The target is a prophage antirepressor-like protein from Rhizobium, or possibly one domain of it: MNFPRINTMTTEMHTGDVQRLRFVVLNGSAAYFLAKDVGSLIGLRADDDGDYRSVLEQFGISFFDAVVSDQSGPIGSHALITEQDYKRLIAEAIKRLAVA

The starting binder is an antibody Fv: VH: QVQLVQSGAEVKKPGSSVKVSCKASGGTSDVYRVSWVRQAPGQGLEWMGWIINIDGETNYAQKFQGRVIITADESSNTAYMELNSLKSEDTAVYYCAKFTVGFRYEGDTIRPVPEIIWGQGTMVTVSS VL: DIVLTQTPLSLPVSLGDQASISCRSSQSLLDSYGDNNLHWYLQKPGQSPKLLIYKASNRYSGVPDRFSGSGSGTDFTLKISRVEAEDLGVYFCSQSIQGKDRTFGAGTKLELK

A model of the two together, with the target as the first chain:
């Protein structure tokens, strides 16, 4: 029952689309992001079978697994990464996808 | 909504430097890239370089390597482009562009969504 | 540097015409992800550039469906099915191959006859 509860960080894009990233707060202070929500942005075709863990390894990003919960209870084990590493993954996506 | 506002027009002498600012207001993205592109009067577009805000990583066009310094101040959401040793050929409109990537749920998949916003341009005139 | 060659450099049209603009790259723009890193911009007089098409064929948000992009590798085309007055201006192709300096084509001026 004491599994960390999911929160959602939302961002409204210039296009009006709403981006949603899930995170949990551990030990009362540190935010950790579900790697699944970020990993798909930089997923490589070659080894992507829906397993974002290989993407994290490519970027040298440490992760750990934990069971997390939502309003309905536990939703299984998810790889968690720090906010700093989530931002690094977004920066890598920017390098791949930028048009200017 | 997000706007990029650049500093005002400048007139400079050859051999001097210029520093153009590019301030994001109303921005919601935590991670973005600011690119600098210039356009001489009646000419095409020329890429100068970019900076990624969170780690300060830069990349400079070979043509400008050693003359251009691109920086970002996260506390003010402002990026800067400094061009040194100005020549008359540097007379141009200088644009900043903010690029970010969000994502959209489409069923069970997440797709990247690019977003790019341009500043209004800053005219820099280099004359003796 | 990767050189982008646009043709034509000037394209006179009447409103309602179809327009077609070519961009040829000196090197392939197809990356290891399968993306063609060729983009199209429109610049109207006195304005900053606006993105129309990214990754060869994807319309940017808010861009009308009369704009379409095609091509792969080194040869790319932008088409406008029915030119409207708001479409007049200079069209640039650009490339964003990772690890290379970004470059732009010289532009194609779409103007009334």

The site centers on the target's last helix and its tail, A98 to A100, with neighboring patches around H14 and L41. The heavy chain (HC) covers the helix and reaches both patches through CDR-H3, while the light chain (LC) meets R96 and the tail. Binder residues carry HC or LC, unprefixed residues belong to the target, and each chain is numbered sequentially. All structures and outcomes here are computed, so they are plausible estimates rather than measurements. Each mutant is compared with the reference, the best design so far.

## Mutant 1: HC F103W

HC F103W, in CDR-H3, leaves the ranking about the same. The phenylalanine rests against L21 and L41 and hydrogen-bonds to Q19 through its backbone. Tryptophan keeps these contacts, spreads onto M9, Q19 and R20, and adds a hydrogen bond to the R20 backbone. The wider footprint brings no predicted gain, so the edit is not kept.

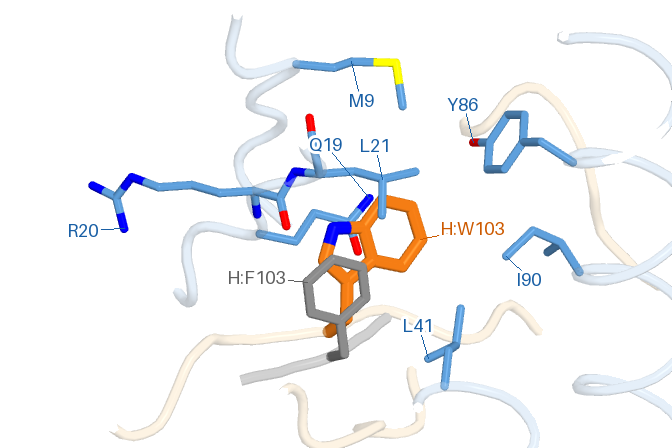
HC F103W is shown near M9, Q19, R20, L21 and L41, with the old side chain gray, the new one orange and target residues blue. Throughout, dashed lines are the polar contacts of just the one model drawn; the text goes by what most predictions agree on, which may be fewer bonds.

## Mutant 2: HC T100Q and LC D101P

HC T100Q in CDR-H3 and LC D101P in CDR-L3 together give a predicted gain. The short threonine only grazes M13 and I94, whereas glutamine reaches far enough to lie against M13 and H14. HC V2 also meets H14, although HC F103 loses its hydrogen bond to Q19. LC position 101 has no lasting target contact before or after, but proline may stiffen its loop, so neither edit can claim the credit alone. Both enter the reference.

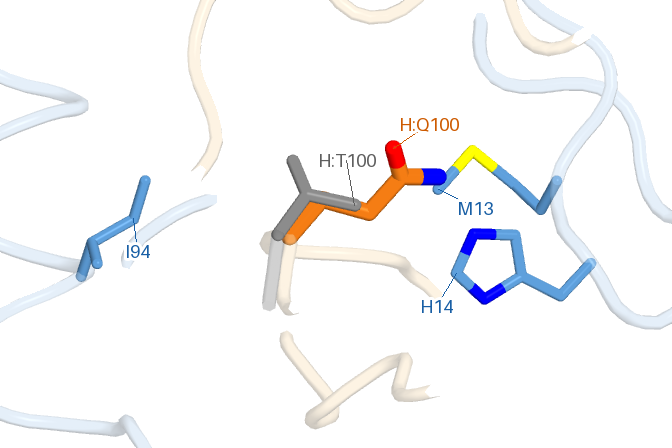
HC T100Q is shown with target residues M13, H14 and I94.

## Mutant 3: LC I97L

LC I97L, in CDR-L3, is computed to be roughly neutral. Neither side chain holds a contact with the target, so exchanging these similar hydrophobic residues presumably matters little to the interface. The reference stands.

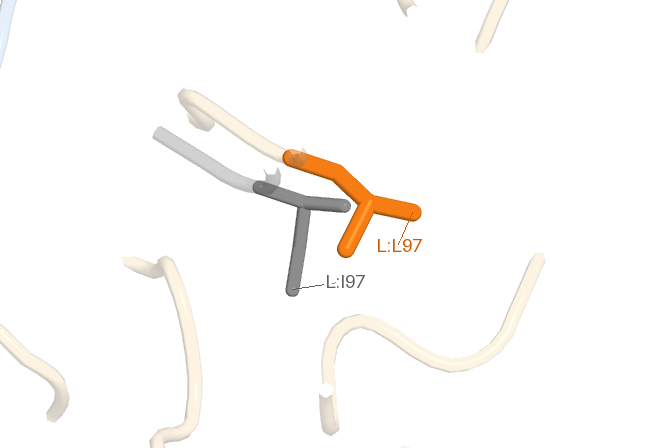
LC I97L is shown with no target residue near enough to draw.

## Mutant 4: HC V31Y and LC Y33Q

Combining HC V31Y in CDR-H1 with LC Y33Q in CDR-L1 causes a large predicted loss. In the reference, the valine nestles among K87, I90, A91 and I94, and the LC tyrosine lies against R96. The mutant cannot be placed reliably on the target, so its contacts are unknown. Crowding at the helix, loss of the ring beside R96, or both could be responsible. Neither edit is kept.

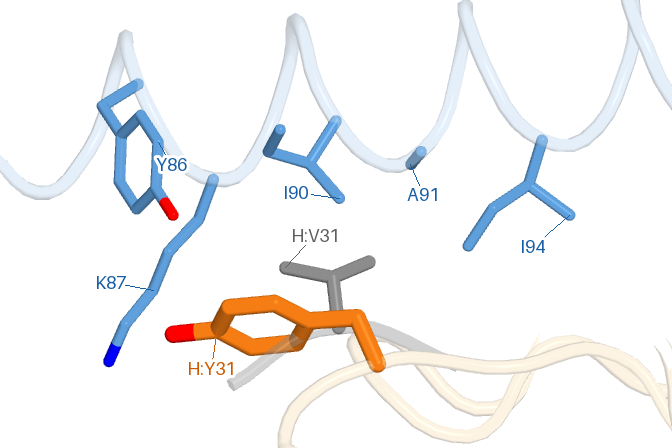
HC V31Y is shown with target residues Y86, K87, I90, A91 and I94.

## Mutant 5: HC R33L

With HC R33L in CDR-H1, the design ranks about level with the reference. Leucine preserves the arginine's packing against I94 but cannot supply its hydrogen bond to the A100 backbone. The salt bridge from HC R104 to D17 also disappears. A better hydrophobic match to I94 may offset these losses, and the reference is unchanged.

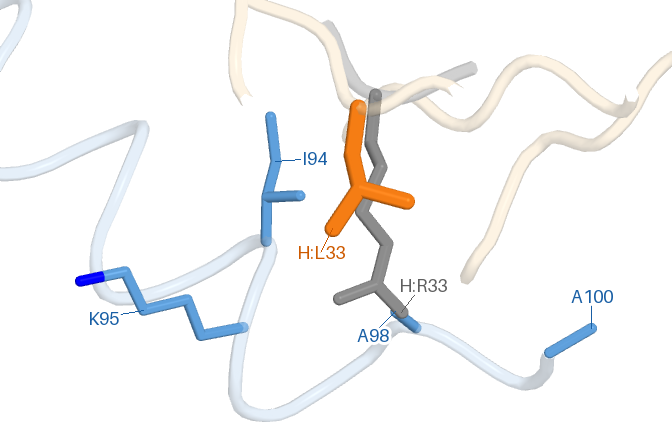
HC R33L is shown with target residues I94, K95, A98 and A100.

## Mutant 6: HC S35T

HC S35T, in CDR-H1, makes no appreciable difference to the calculation. Threonine retains the hydroxyl group and its hydrogen bond to the A100 backbone, and adds some packing against A100. The extra methyl group appears to be tolerated without helping, so serine stays.

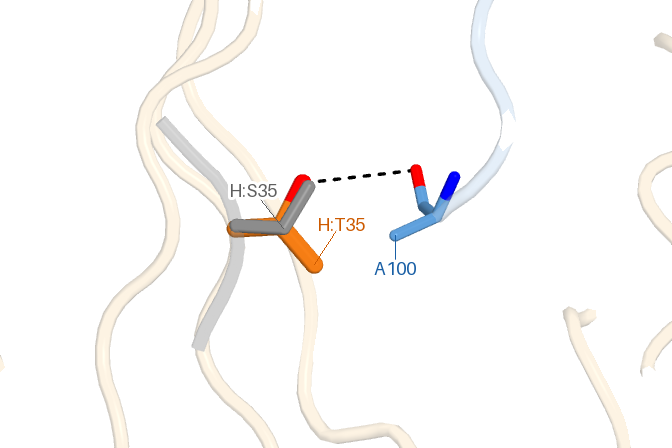
HC S35T is shown beside target residue A100.

## Mutant 7: HC F99L

The modelled interaction gets stronger with HC F99L in CDR-H3. Phenylalanine touches I94, L97, A98 and V99, while leucine keeps only I94 and A98. Elsewhere, HC D30 gains a hydrogen bond to Y86, HC F103 reaches M13, and HC P114 meets L97. Some contacts lapse, including HC Q100 with M13 and HC P112 with L41. The smaller side chain may let the surrounding loops settle more comfortably on the target. This mutant becomes the reference.

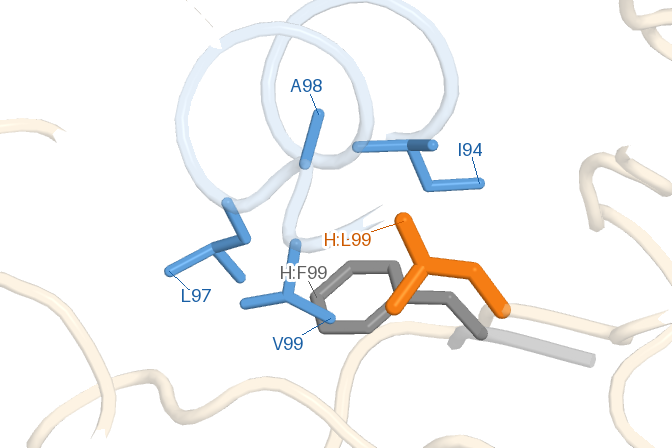
HC F99L is shown with target residues I94, L97, A98 and V99.

## Mutant 8: HC S29L

HC S29L, in CDR-H1, is strongly disfavored by the calculation. Serine only brushes T11, whereas leucine extends to M9. The adjacent HC D30 moves away from the like charge of E83 but loses its hydrogen bond to Y86, and HC F103 leaves M13. Making room for leucine probably shifts the binder at a cost that the new contact cannot repay. The edit is dropped.

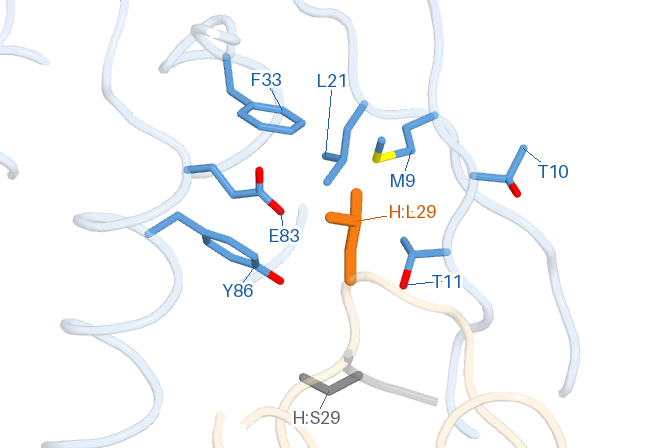
HC S29L is shown near M9, T11, E83 and Y86, with the old binder superposed on the new pose.

## Mutant 9: HC R33L

HC R33L, now made in a reference containing HC L99, ranks better. Both arginine and leucine lie against I94. HC L99 trades I94 for V99, while HC Q100 leaves H14 and LC H39 loses a hydrogen bond to the A98 backbone.

Unlike the arginine replaced in mutant 5, this one has no hydrogen bond to A100 to give up. Removing a charge beside hydrophobic I94 may therefore come more cheaply, which would explain why the same edit fares differently in the two backgrounds. It is carried forward.

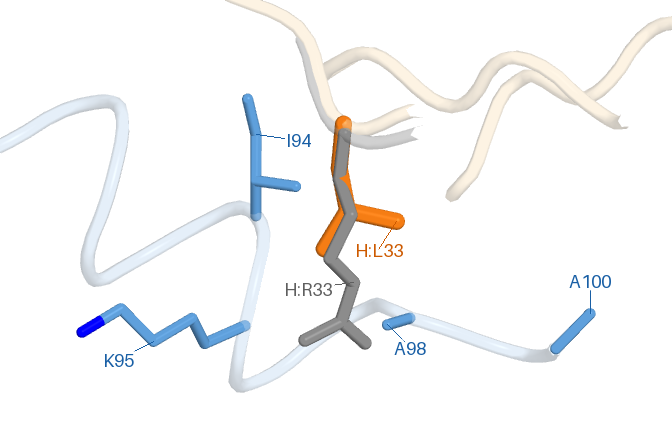
HC R33L is shown among target residues I94, K95, A98 and A100.

## Mutant 10: HC V31Y and HC I116A

The mutant pairing HC V31Y with the CDR-H3 edit HC I116A ranks far worse. Tyrosine keeps K87 and I90 and reaches Y86, but gives up the valine's contacts with A91 and I94. HC D30 also loses its hydrogen bond to Y86. Alanine hardly reaches V99, against which the isoleucine packed. Both mutants containing HC V31Y fare badly, suggesting that the helix suits a compact residue here, though neither isolates that edit. The reference is retained.

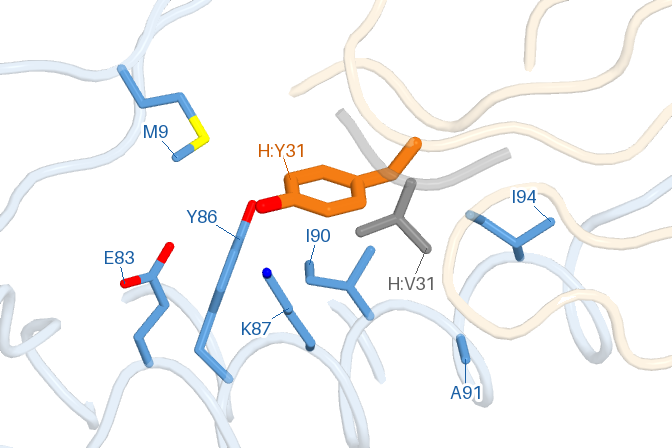
HC V31Y is shown with target residues including Y86, K87, I90, A91 and I94.

## Mutant 11: HC S35K

HC S35K is computed to be unfavorable. The serine's hydrogen bond to the A100 backbone gives way to one from lysine to the V99 backbone, with added packing against A100. However, HC P114 and HC I116 both lose V99, and HC I110 loses S40. Since threonine was tolerated here, the length or charge of lysine probably disturbs the fit around the tail. Serine is kept.

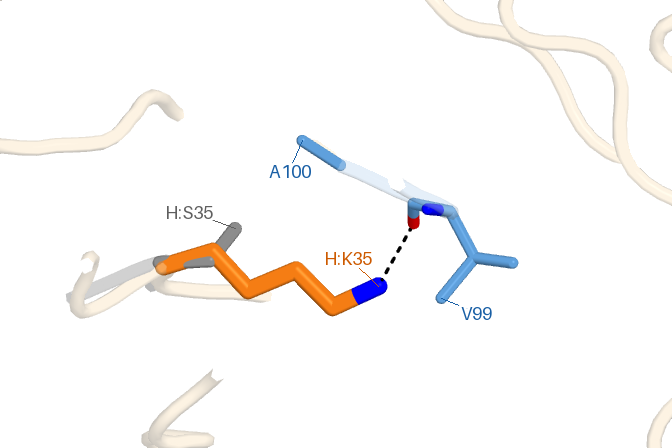
HC S35K is shown with target residues V99 and A100.

## Mutant 12: HC Y32M and HC V113P

With HC Y32M in CDR-H1 and HC V113P in CDR-H3, the modelled interaction gets much weaker. Tyrosine and methionine both only skim I94, and proline forfeits just a marginal contact with L97, so the direct contacts do not explain the result. A change in loop shape is possible, as HC L99 loses V99, HC V101 loses A93 and HC F103 loses D17. Both edits are discarded.

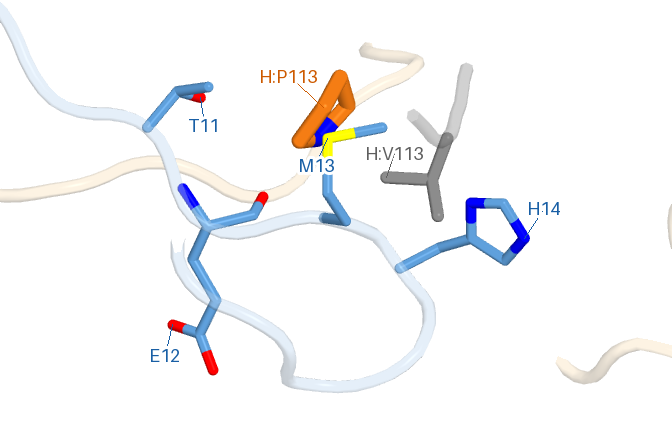
HC V113P is shown with T11, E12, M13 and H14, with the old binder superposed on the new pose.

## Mutant 13: HC I110L

HC I110L, in CDR-H3, brings a predicted loss. Isoleucine sits against S40 and L41, which leucine scarcely reaches, and a new contact between HC W118 and A100 does not compensate. The two side chains are isomers, so the position of the branch, rather than size, seems to govern this fit. The reference keeps isoleucine.

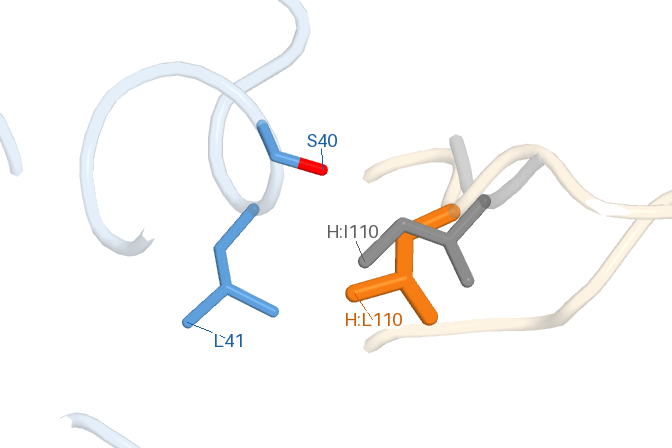
HC I110L is shown with target residues S40 and L41.

## Mutant 14: HC P112M and LC Y60S

HC P112M in CDR-H3 and LC Y60S in CDR-L2 are together computed to be highly unfavorable. Proline lies against I42 and G43, while methionine keeps I42 and extends to L41, A93 and L97. Meanwhile, HC V101 loses L41, HC L99 loses V99 and HC F103 loses D17. The LC edit removes a faint contact with H14. Methionine may loosen the loop or displace its neighbors, but the missing tyrosine could also contribute. Neither edit is adopted.

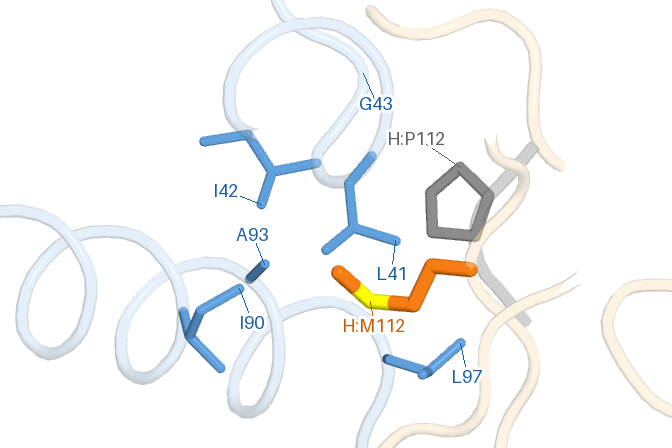
HC P112M is shown with target residues L41, I42, G43, I90, A93 and L97.

## What the target asks of a binder

The best design is mutant 9, which carries HC R33L, HC F99L, HC T100Q and LC D101P. It ranks far better than the starting design, and its interface is predicted with confidence.

Its sequence is: VH: QVQLVQSGAEVKKPGSSVKVSCKASGGTSDVYLVSWVRQAPGQGLEWMGWIINIDGETNYAQKFQGRVIITADESSNTAYMELNSLKSEDTAVYYCAKLQVGFRYEGDTIRPVPEIIWGQGTMVTVSS VL: DIVLTQTPLSLPVSLGDQASISCRSSQSLLDSYGDNNLHWYLQKPGQSPKLLIYKASNRYSGVPDRFSGSGSGTDFTLKISRVEAEDLGVYFCSQSIQGKPRTFGAGTKLELK

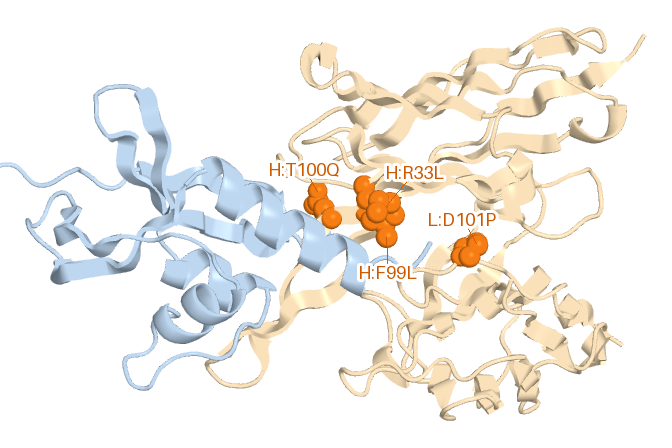
The final complex is shown with the target pale blue, the binder pale orange and the side chains that differ from the start as orange spheres.

The predictions favor moderately sized aliphatic side chains along the last helix and tail: HC V31, HC L33, HC L99 and HC V101, with HC P114 and HC I116 around V99. Beside the helix, they favor isoleucine at HC position 110 against S40 and L41, and accept either phenylalanine or tryptophan at HC position 103.

Polar contacts frame this modelled core. A small hydroxyl-bearing residue at HC position 35 suits the A100 backbone, while LC Y41 and LC S96 hydrogen-bond to the backbone of the rest of the tail. The acidic HC E57 and LC D35 pair with K95 and R96, and HC D30 hydrogen-bonds to Y86, although of these polar positions only HC 35 was varied.

The calculation disfavors leucine at HC positions 29 and 110 and lysine at HC position 35. On the less direct evidence of paired edits, it also argues against a bulky ring at HC position 31, trimming HC I116, and removing or adding proline at HC positions 112 and 113. Overall, it favors side chains that fit together with their neighbors over those that simply touch more of the target.